The target is a bacterial superoxide dismutase, with this sequence: MNKKETRKAQESKLDEALEESFPASDPPSVSVPAPAEPATAAKAPAFRHEYRVRHELRPKGLADIGEEQIAQHWTLYEGYVKNVNLLNEKLQALSGKGDFGPEFAELKRRVGFEYDGMILHERYFGVLKAGQRPLGDDAELTKLLKKSFGGFRNWLEEYKAMGAMRGVGWVILYYDPFERVLTNHWIGLHEDGHPAGFAPILVMDVWEHAYMIDGGVDGRAAYVEAFIKNVDWPQVERTLAESRRLAPSAGLHETRK

The starting minibinder is: GPTAAELGFRTRAVLALMQRAQTELQRLREDGDPSPAERERVRRLARRAARDIKALIEDYERSGHIMPAIPEPMLRFRERAEAALA

Backbone model:
């Protein structure tokens, strides 16, 4: 029995299927100008948030994660912020004209990718800080890791093993507000696999762009060790505390049972 | 010219192809001494990904549609794969 040959055959079939995926839509000719009047805001949504690059999150002086690696990675993050704002602006314009056709649908799908790209990079950079100490034995996070995984070492072993998984995405430690425990999840690309209602508290980027400058194609394992070395545990503690404070505390949780 | 929807489908296809090619490269590097045929298969995936992402970028630039944020290593994947398989 040869699972490698079967797996390779399945991957070859997937490759062929991907080659056959093409857009079916024709370009719309929807640029017909509306009359200049009325120029009122009646067509705009009531809410429109403009995101900013959060420069305060940029880490400096990390151990074993180089400044050039951070700089290139930061430039990508800036791109996600820019794109979320541009997409929201374009979607607002389409919505204001009542244009909910294929372009609106595609841009609506794409904003999820760009938004998660932005938010996950903020969570990633914001948990990195030079000169970190180990997580304390009495920390609330330590107690929850013991409850959820049997201890910090058990959790870390699983988390690092997930960081070594083949693929492109993220390894995220979540707070589950329904069972009040912690869980690890793999997220494909930026948007695939987030458990609904869970709060991300430790976000590790394992896209190649997180380590390629430092370590090349073989650099992921060393990068995962470097990530752990630079975790700002006080920040993770604050994020956990905020997540627990915002979680349902009574009534709603009880009626689920 | 291509529509936002057509470019969007092509973007998702290129990302999937890149994910596949990166996973295959990683597998070959981990599994010891891959055969010439296995090396060539990954080289073909890398060349196809490079061709498709180049064409995608050119069409986004020509169309004026909003280009997705593309990580620098994806733009250089063919070169990285050739170096890793040398």

All the structures and binding outcomes here come from computation, and none has been measured.

Q: The binder's Gln22 rests against the target's Val168 and Glu208, its Arg29 forms a salt bridge with Asp218, and its Arg80 pairs with Glu208 while touching Met212. What does Q22E/R29V/R80Y do?

A: The combination is predicted to be beneficial and becomes the current lead. The binder shifts, and packing replaces the salt bridges: Val29 lies against Asp218 and Tyr80 against Met212. Glu22 sits by the like-charged Glu208, which looks costly, but this round cannot separate the three changes.

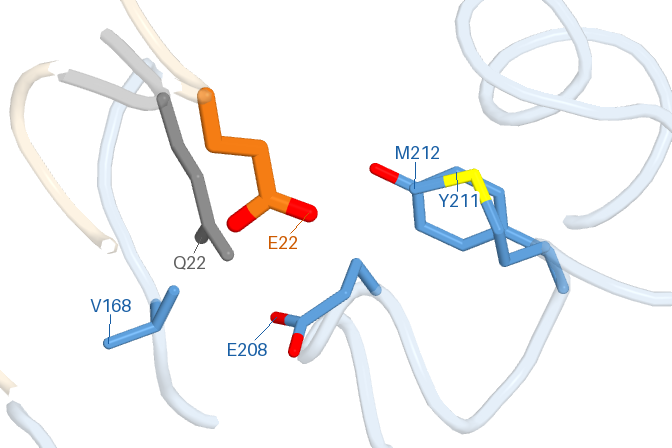
Q22E near the target's Val168, Glu208, Tyr211 and Met212, with the old side chain gray, the new one orange and target residues blue. Here and below, any dashes link polar atoms that lie close in one sampled model; the discussion ignores those that don't recur across predictions.

Q: In the current lead, Gln26 hydrogen-bonds to the target's Tyr211, Tyr60 grazes Arg110, and Pro71 sits on Leu76 and His209. How does Q26L/Y60W/P71V fare?

A: It is predicted to be neutral, so the lead stands. Leu26 finds the target's Val217 and Trp60 still only brushes Arg110, while binder residues Val71 and Pro73 lose their hold around His209. Gains and losses may cancel.

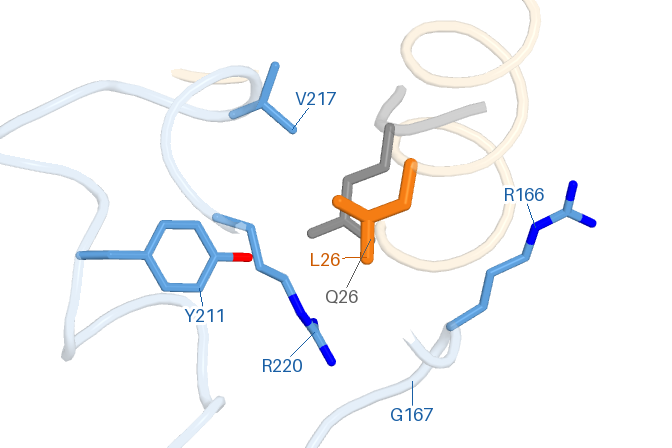
Q26L with the target's Arg166, Gly167, Tyr211, Val217 and Arg220.

Q: The binder's Glu22 presses against the target's Glu208. What happens with E22Q, which restores the starting residue?

A: The modelled interface improves, and this becomes the current lead. Gln22 keeps the packing and adds a hydrogen bond to Glu208, probably because an amide can donate to a carboxylate that another carboxylate repels. The first round's gain therefore seems to come from R29V, R80Y or both.

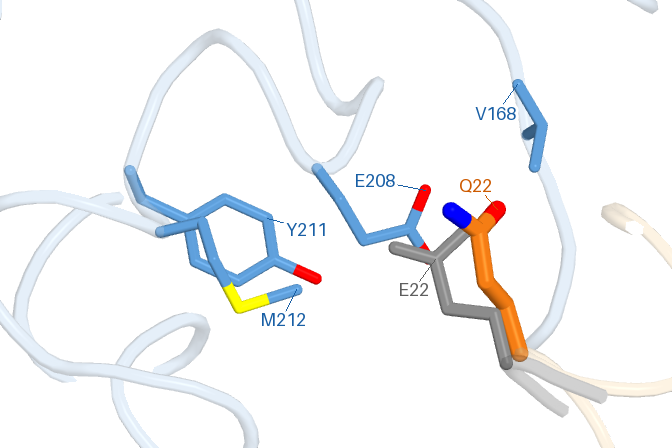
E22Q among the target's Val168, Glu208, Tyr211 and Met212.

Q: Ala5, early in the binder's first helix, only skims the target's Pro102 and Glu106. What comes of A5L?

A: The computed outcome is about the same, and Ala5 stays. Leucine reaches Glu106 as the pose shifts, but a greasy side chain presumably gains little against a charged one.

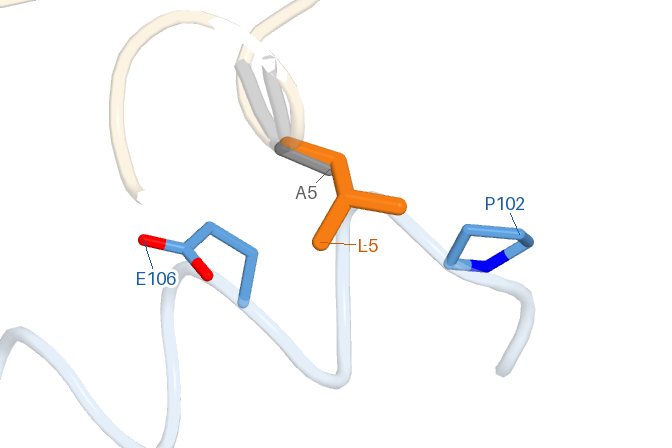
A5L by the target's Pro102 and Glu106, with the old binder overlaid on the new pose.

Q: Ala84, in the binder's third helix, packs against the target's Val217. How about A84V?

A: This is expected to hurt and is dropped. Valine touches the same residue and the binder moves. The spot may be too tight for a branched side chain, and valine also suits a helix less well than alanine.

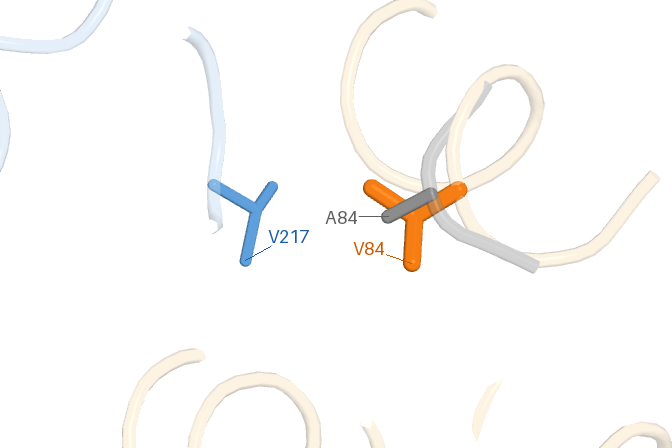
A84V beside the target's Val217.

Q: Pro71, in the loop before the binder's third helix, lies on the target's Leu76 and His209. What does P71S bring?

A: It is predicted to improve binding and joins the current lead. Serine keeps the same partners, while the binder's first helix gains contacts: Gln22 with Val168, Val29 with Val217, and a hydrogen bond from Gln26 to the Gly167 backbone. A small, uncharged residue without proline's ring may let the binder settle better.

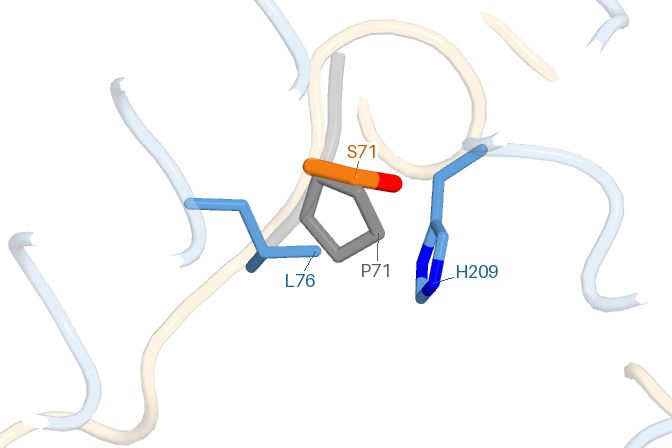
P71S against the target's Leu76 and His209.

Q: The binder's Pro73 nestles against the target's His209, Met212 and Ile213. What follows from P73Q?

A: The change is predicted to be neutral and is not kept. Gln73 holds His209 but trades the other partners for Leu76. The shifted binder gains a backbone hydrogen bond from Ala69 to Glu114 and loses the one from Gln26 to Arg220, so the exchange may be even.

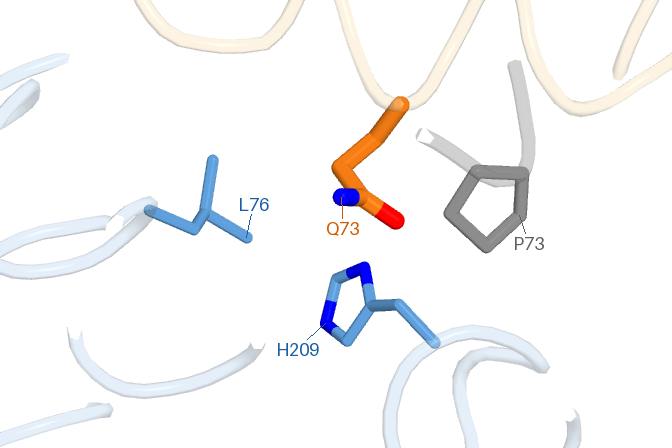
P73Q near the target's Leu76 and His209, with the old binder superimposed on the new pose.

Q: Arg20, on the binder's first helix, has no lasting contact with the target. Does the charge reversal R20E matter?

A: The modelled interface is about as good as before, and the lead is unchanged. Glu20 finds no partner either, which probably explains why its charge counts for little.

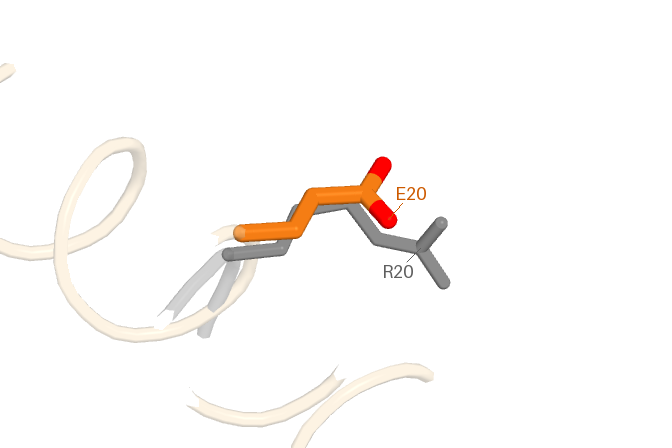
R20E, with no target residue near enough to draw.

Q: Tyr60, on the binder's second helix, makes only glancing contact with the target's Arg110. What is the effect of Y60Q?

A: It is predicted to be strongly deleterious, so Tyr60 stays. Gln60 has no stable target contact, and the pose shifts. The lost contacts hardly explain so large a drop. Since tryptophan was tolerated here alongside other changes, an aromatic ring may support the binder's own structure.

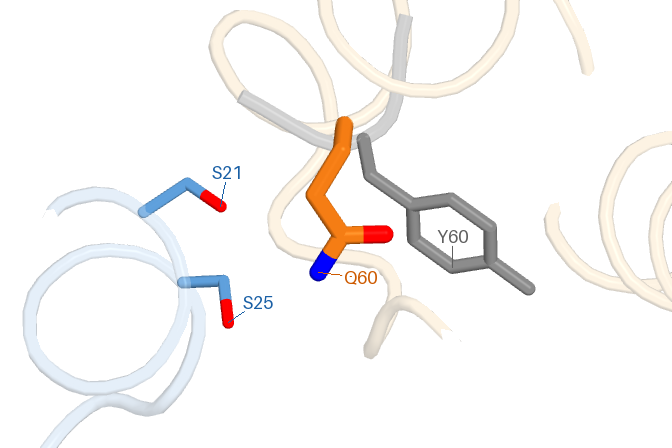
Y60Q with the target's Ser21 and Ser25, the old binder laid over the new pose.

Q: The binder's Ser71 touches the target's Leu76 and His209. How does S71D compare?

A: It is computed to be unfavorable, and serine remains. Asp71 adds a hydrogen bond to His209, but the binder shifts, losing the bond from Gln26 to Arg220 and the packing of Ala69 on Gly79 and Pro73 on Ile213. A charge beside the nonpolar Leu76 may cost more than the new bond returns.

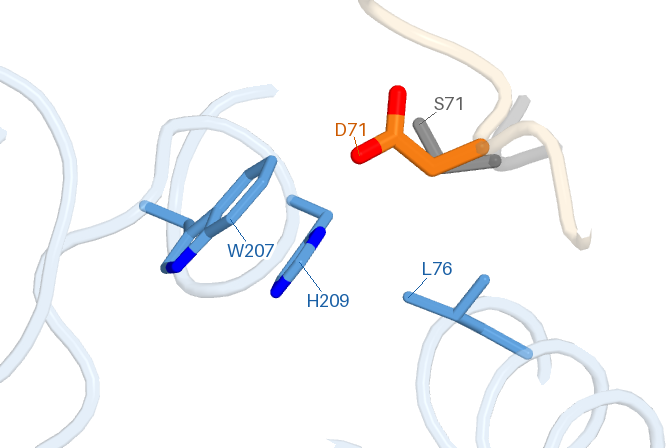
S71D with the target's Leu76, Trp207 and His209.

Q: Glu72, on the binder's third helix, leans on the target's Gln72 and Ile213. What does E72S do?

A: Little difference in binding is predicted, and the lead keeps Glu72. Serine only just reaches the target's Gln72, suggesting that the longer side chain's contacts add little.

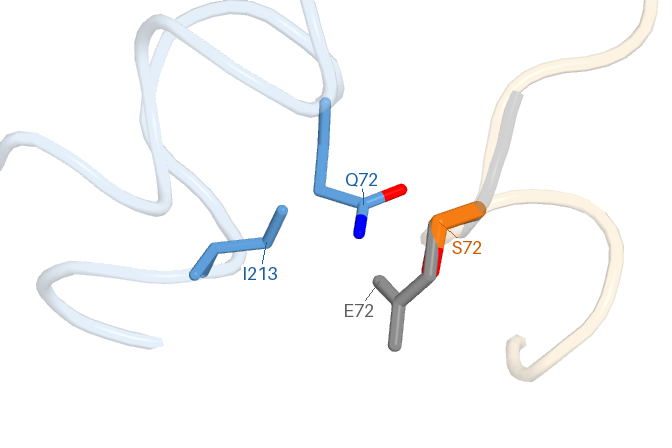
E72S next to the target's Gln72 and Ile213.

Q: The binder's Ala4 lightly brushes the target's Glu103 and Glu106. What happens with A4L?

A: The result is computed to be neutral, and the change is set aside. Leu4 packs against both glutamates and Leu107, but in the shifted pose the binder's Gln22 loses Glu208 and its Gln19 loses Val168. Those losses may offset the gain.

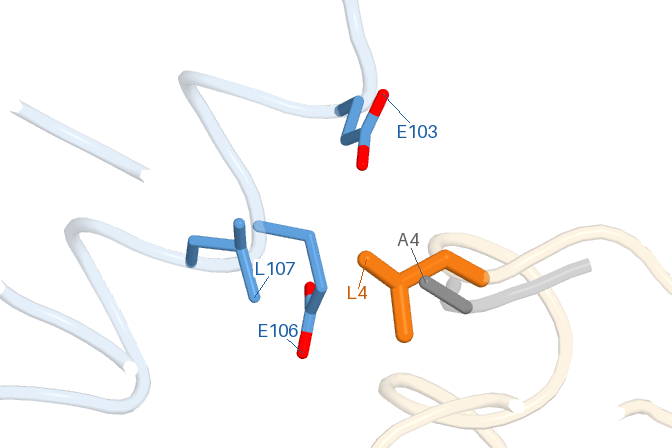
A4L with the target's Glu103, Glu106 and Leu107.

Q: Ala69, in the binder's loop, sits against the target's Gly79 and Tyr80. How does A69W fare?

A: The modelled interface deteriorates sharply, and Ala69 is retained. Trp69 touches Gly79 and Asn83 but not Tyr80, while binder residues Ser71, Gln26 and Val29 lose Leu76, Arg220 and Asp218, respectively. Alanine probably lets the loop lie close to the target's helix, and the large ring pushes it out of place.

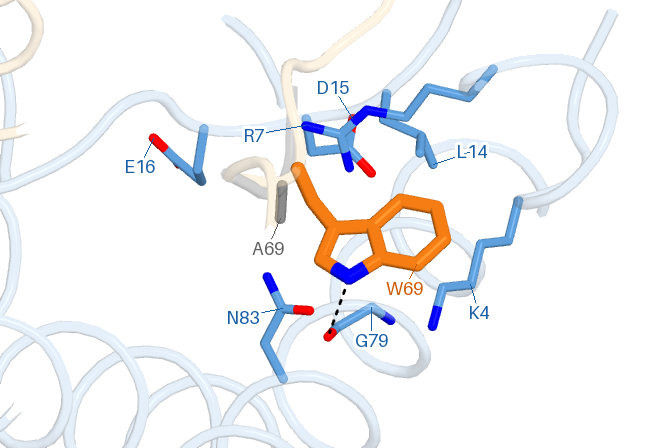
A69W with the target's Gly79, Asn83 and nearby N-terminal residues, the old binder overlaid on the new pose.

Q: Pro68, in the same binder loop, is in faint contact with the target's Asn83, Arg110 and Glu114. What about P68Y?

A: It is expected neither to help nor to hurt, so the lead stands. Tyr68 packs against Arg110 and Phe113, while the binder's Ile66 stops packing on Arg110. There seems to be room for a ring, but one contact largely replaces another.

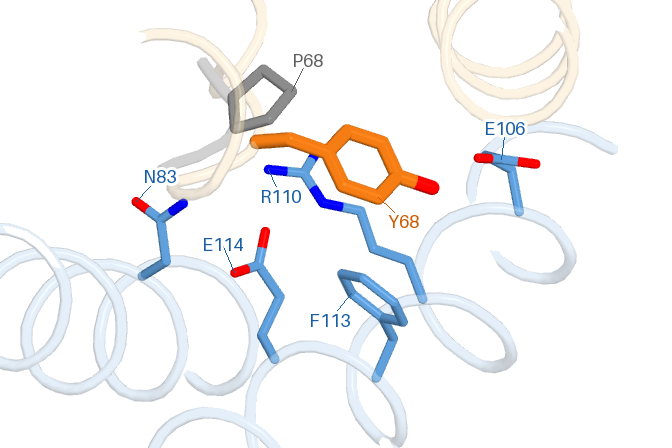
P68Y among the target's Asn83, Glu106, Arg110, Phe113 and Glu114.

Q: The binder's Arg27 lies against the target's Arg166, another positive side chain. What does R27N change?

A: It is predicted to be neutral and is not adopted. Asn27 hydrogen-bonds to Arg166, but the pose shifts and the binder's Gln19, Gln22 and Gln26 lose contacts with Leu189, Val168 and Gly167, respectively. The better local pairing may be cancelled along the helix.

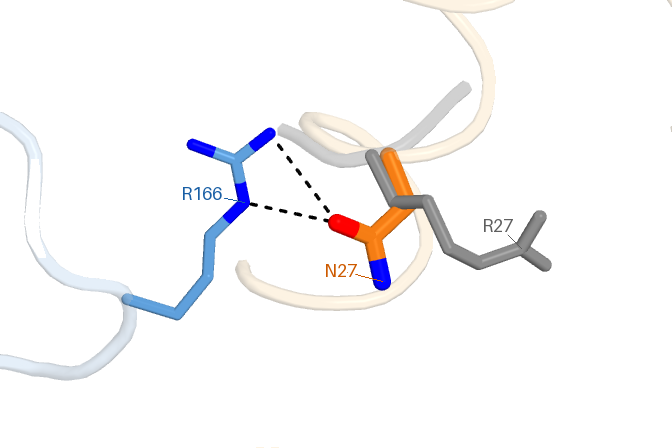
R27N beside the target's Arg166.

The best design overall carries R29V/P71S/R80Y. It is predicted to be far better than the start, with a confidently modelled interface: GPTAAELGFRTRAVLALMQRAQTELQRLVEDGDPSPAERERVRRLARRAARDIKALIEDYERSGHIMPAISEPMLRFREYAEAALA

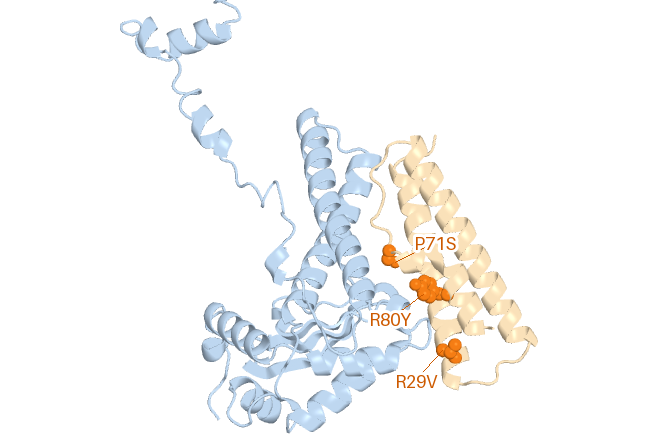
The whole final complex, with the target pale blue, the binder pale orange and side chains that differ from the start as orange spheres.

The predictions favor a binder that holds this target with two helices and a close-fitting loop. On the first helix, they favor an amide over an acid at position 22, facing the target's Glu208, and retain Gln26 to bond with Gly167 and Arg220. Binder residues Arg12, Glu30 and Asp31 form salt bridges with Glu106 and Arg166, while Leu15 covers Phe113, though none was varied.

Around the target's Met212, Val217 and Asp218, the models favor packing by Val29 and Tyr80, tested only together, and by a small Ala84. In the loop, Ile66 covers the target's Leu86 and Leu87, and the backbone of Ile66 and Met67 bonds to Arg110 and Asn83. Small, uncharged residues are favored at binder positions 69 and 71, and an aromatic at 60.

The predictions argue against great bulk at 69, valine at 84, aspartate at 71 and glutamine at 60. New contacts at 4, 5, 27 and 68 bring no clear computed gain, so each change is best judged by what happens across the whole interface.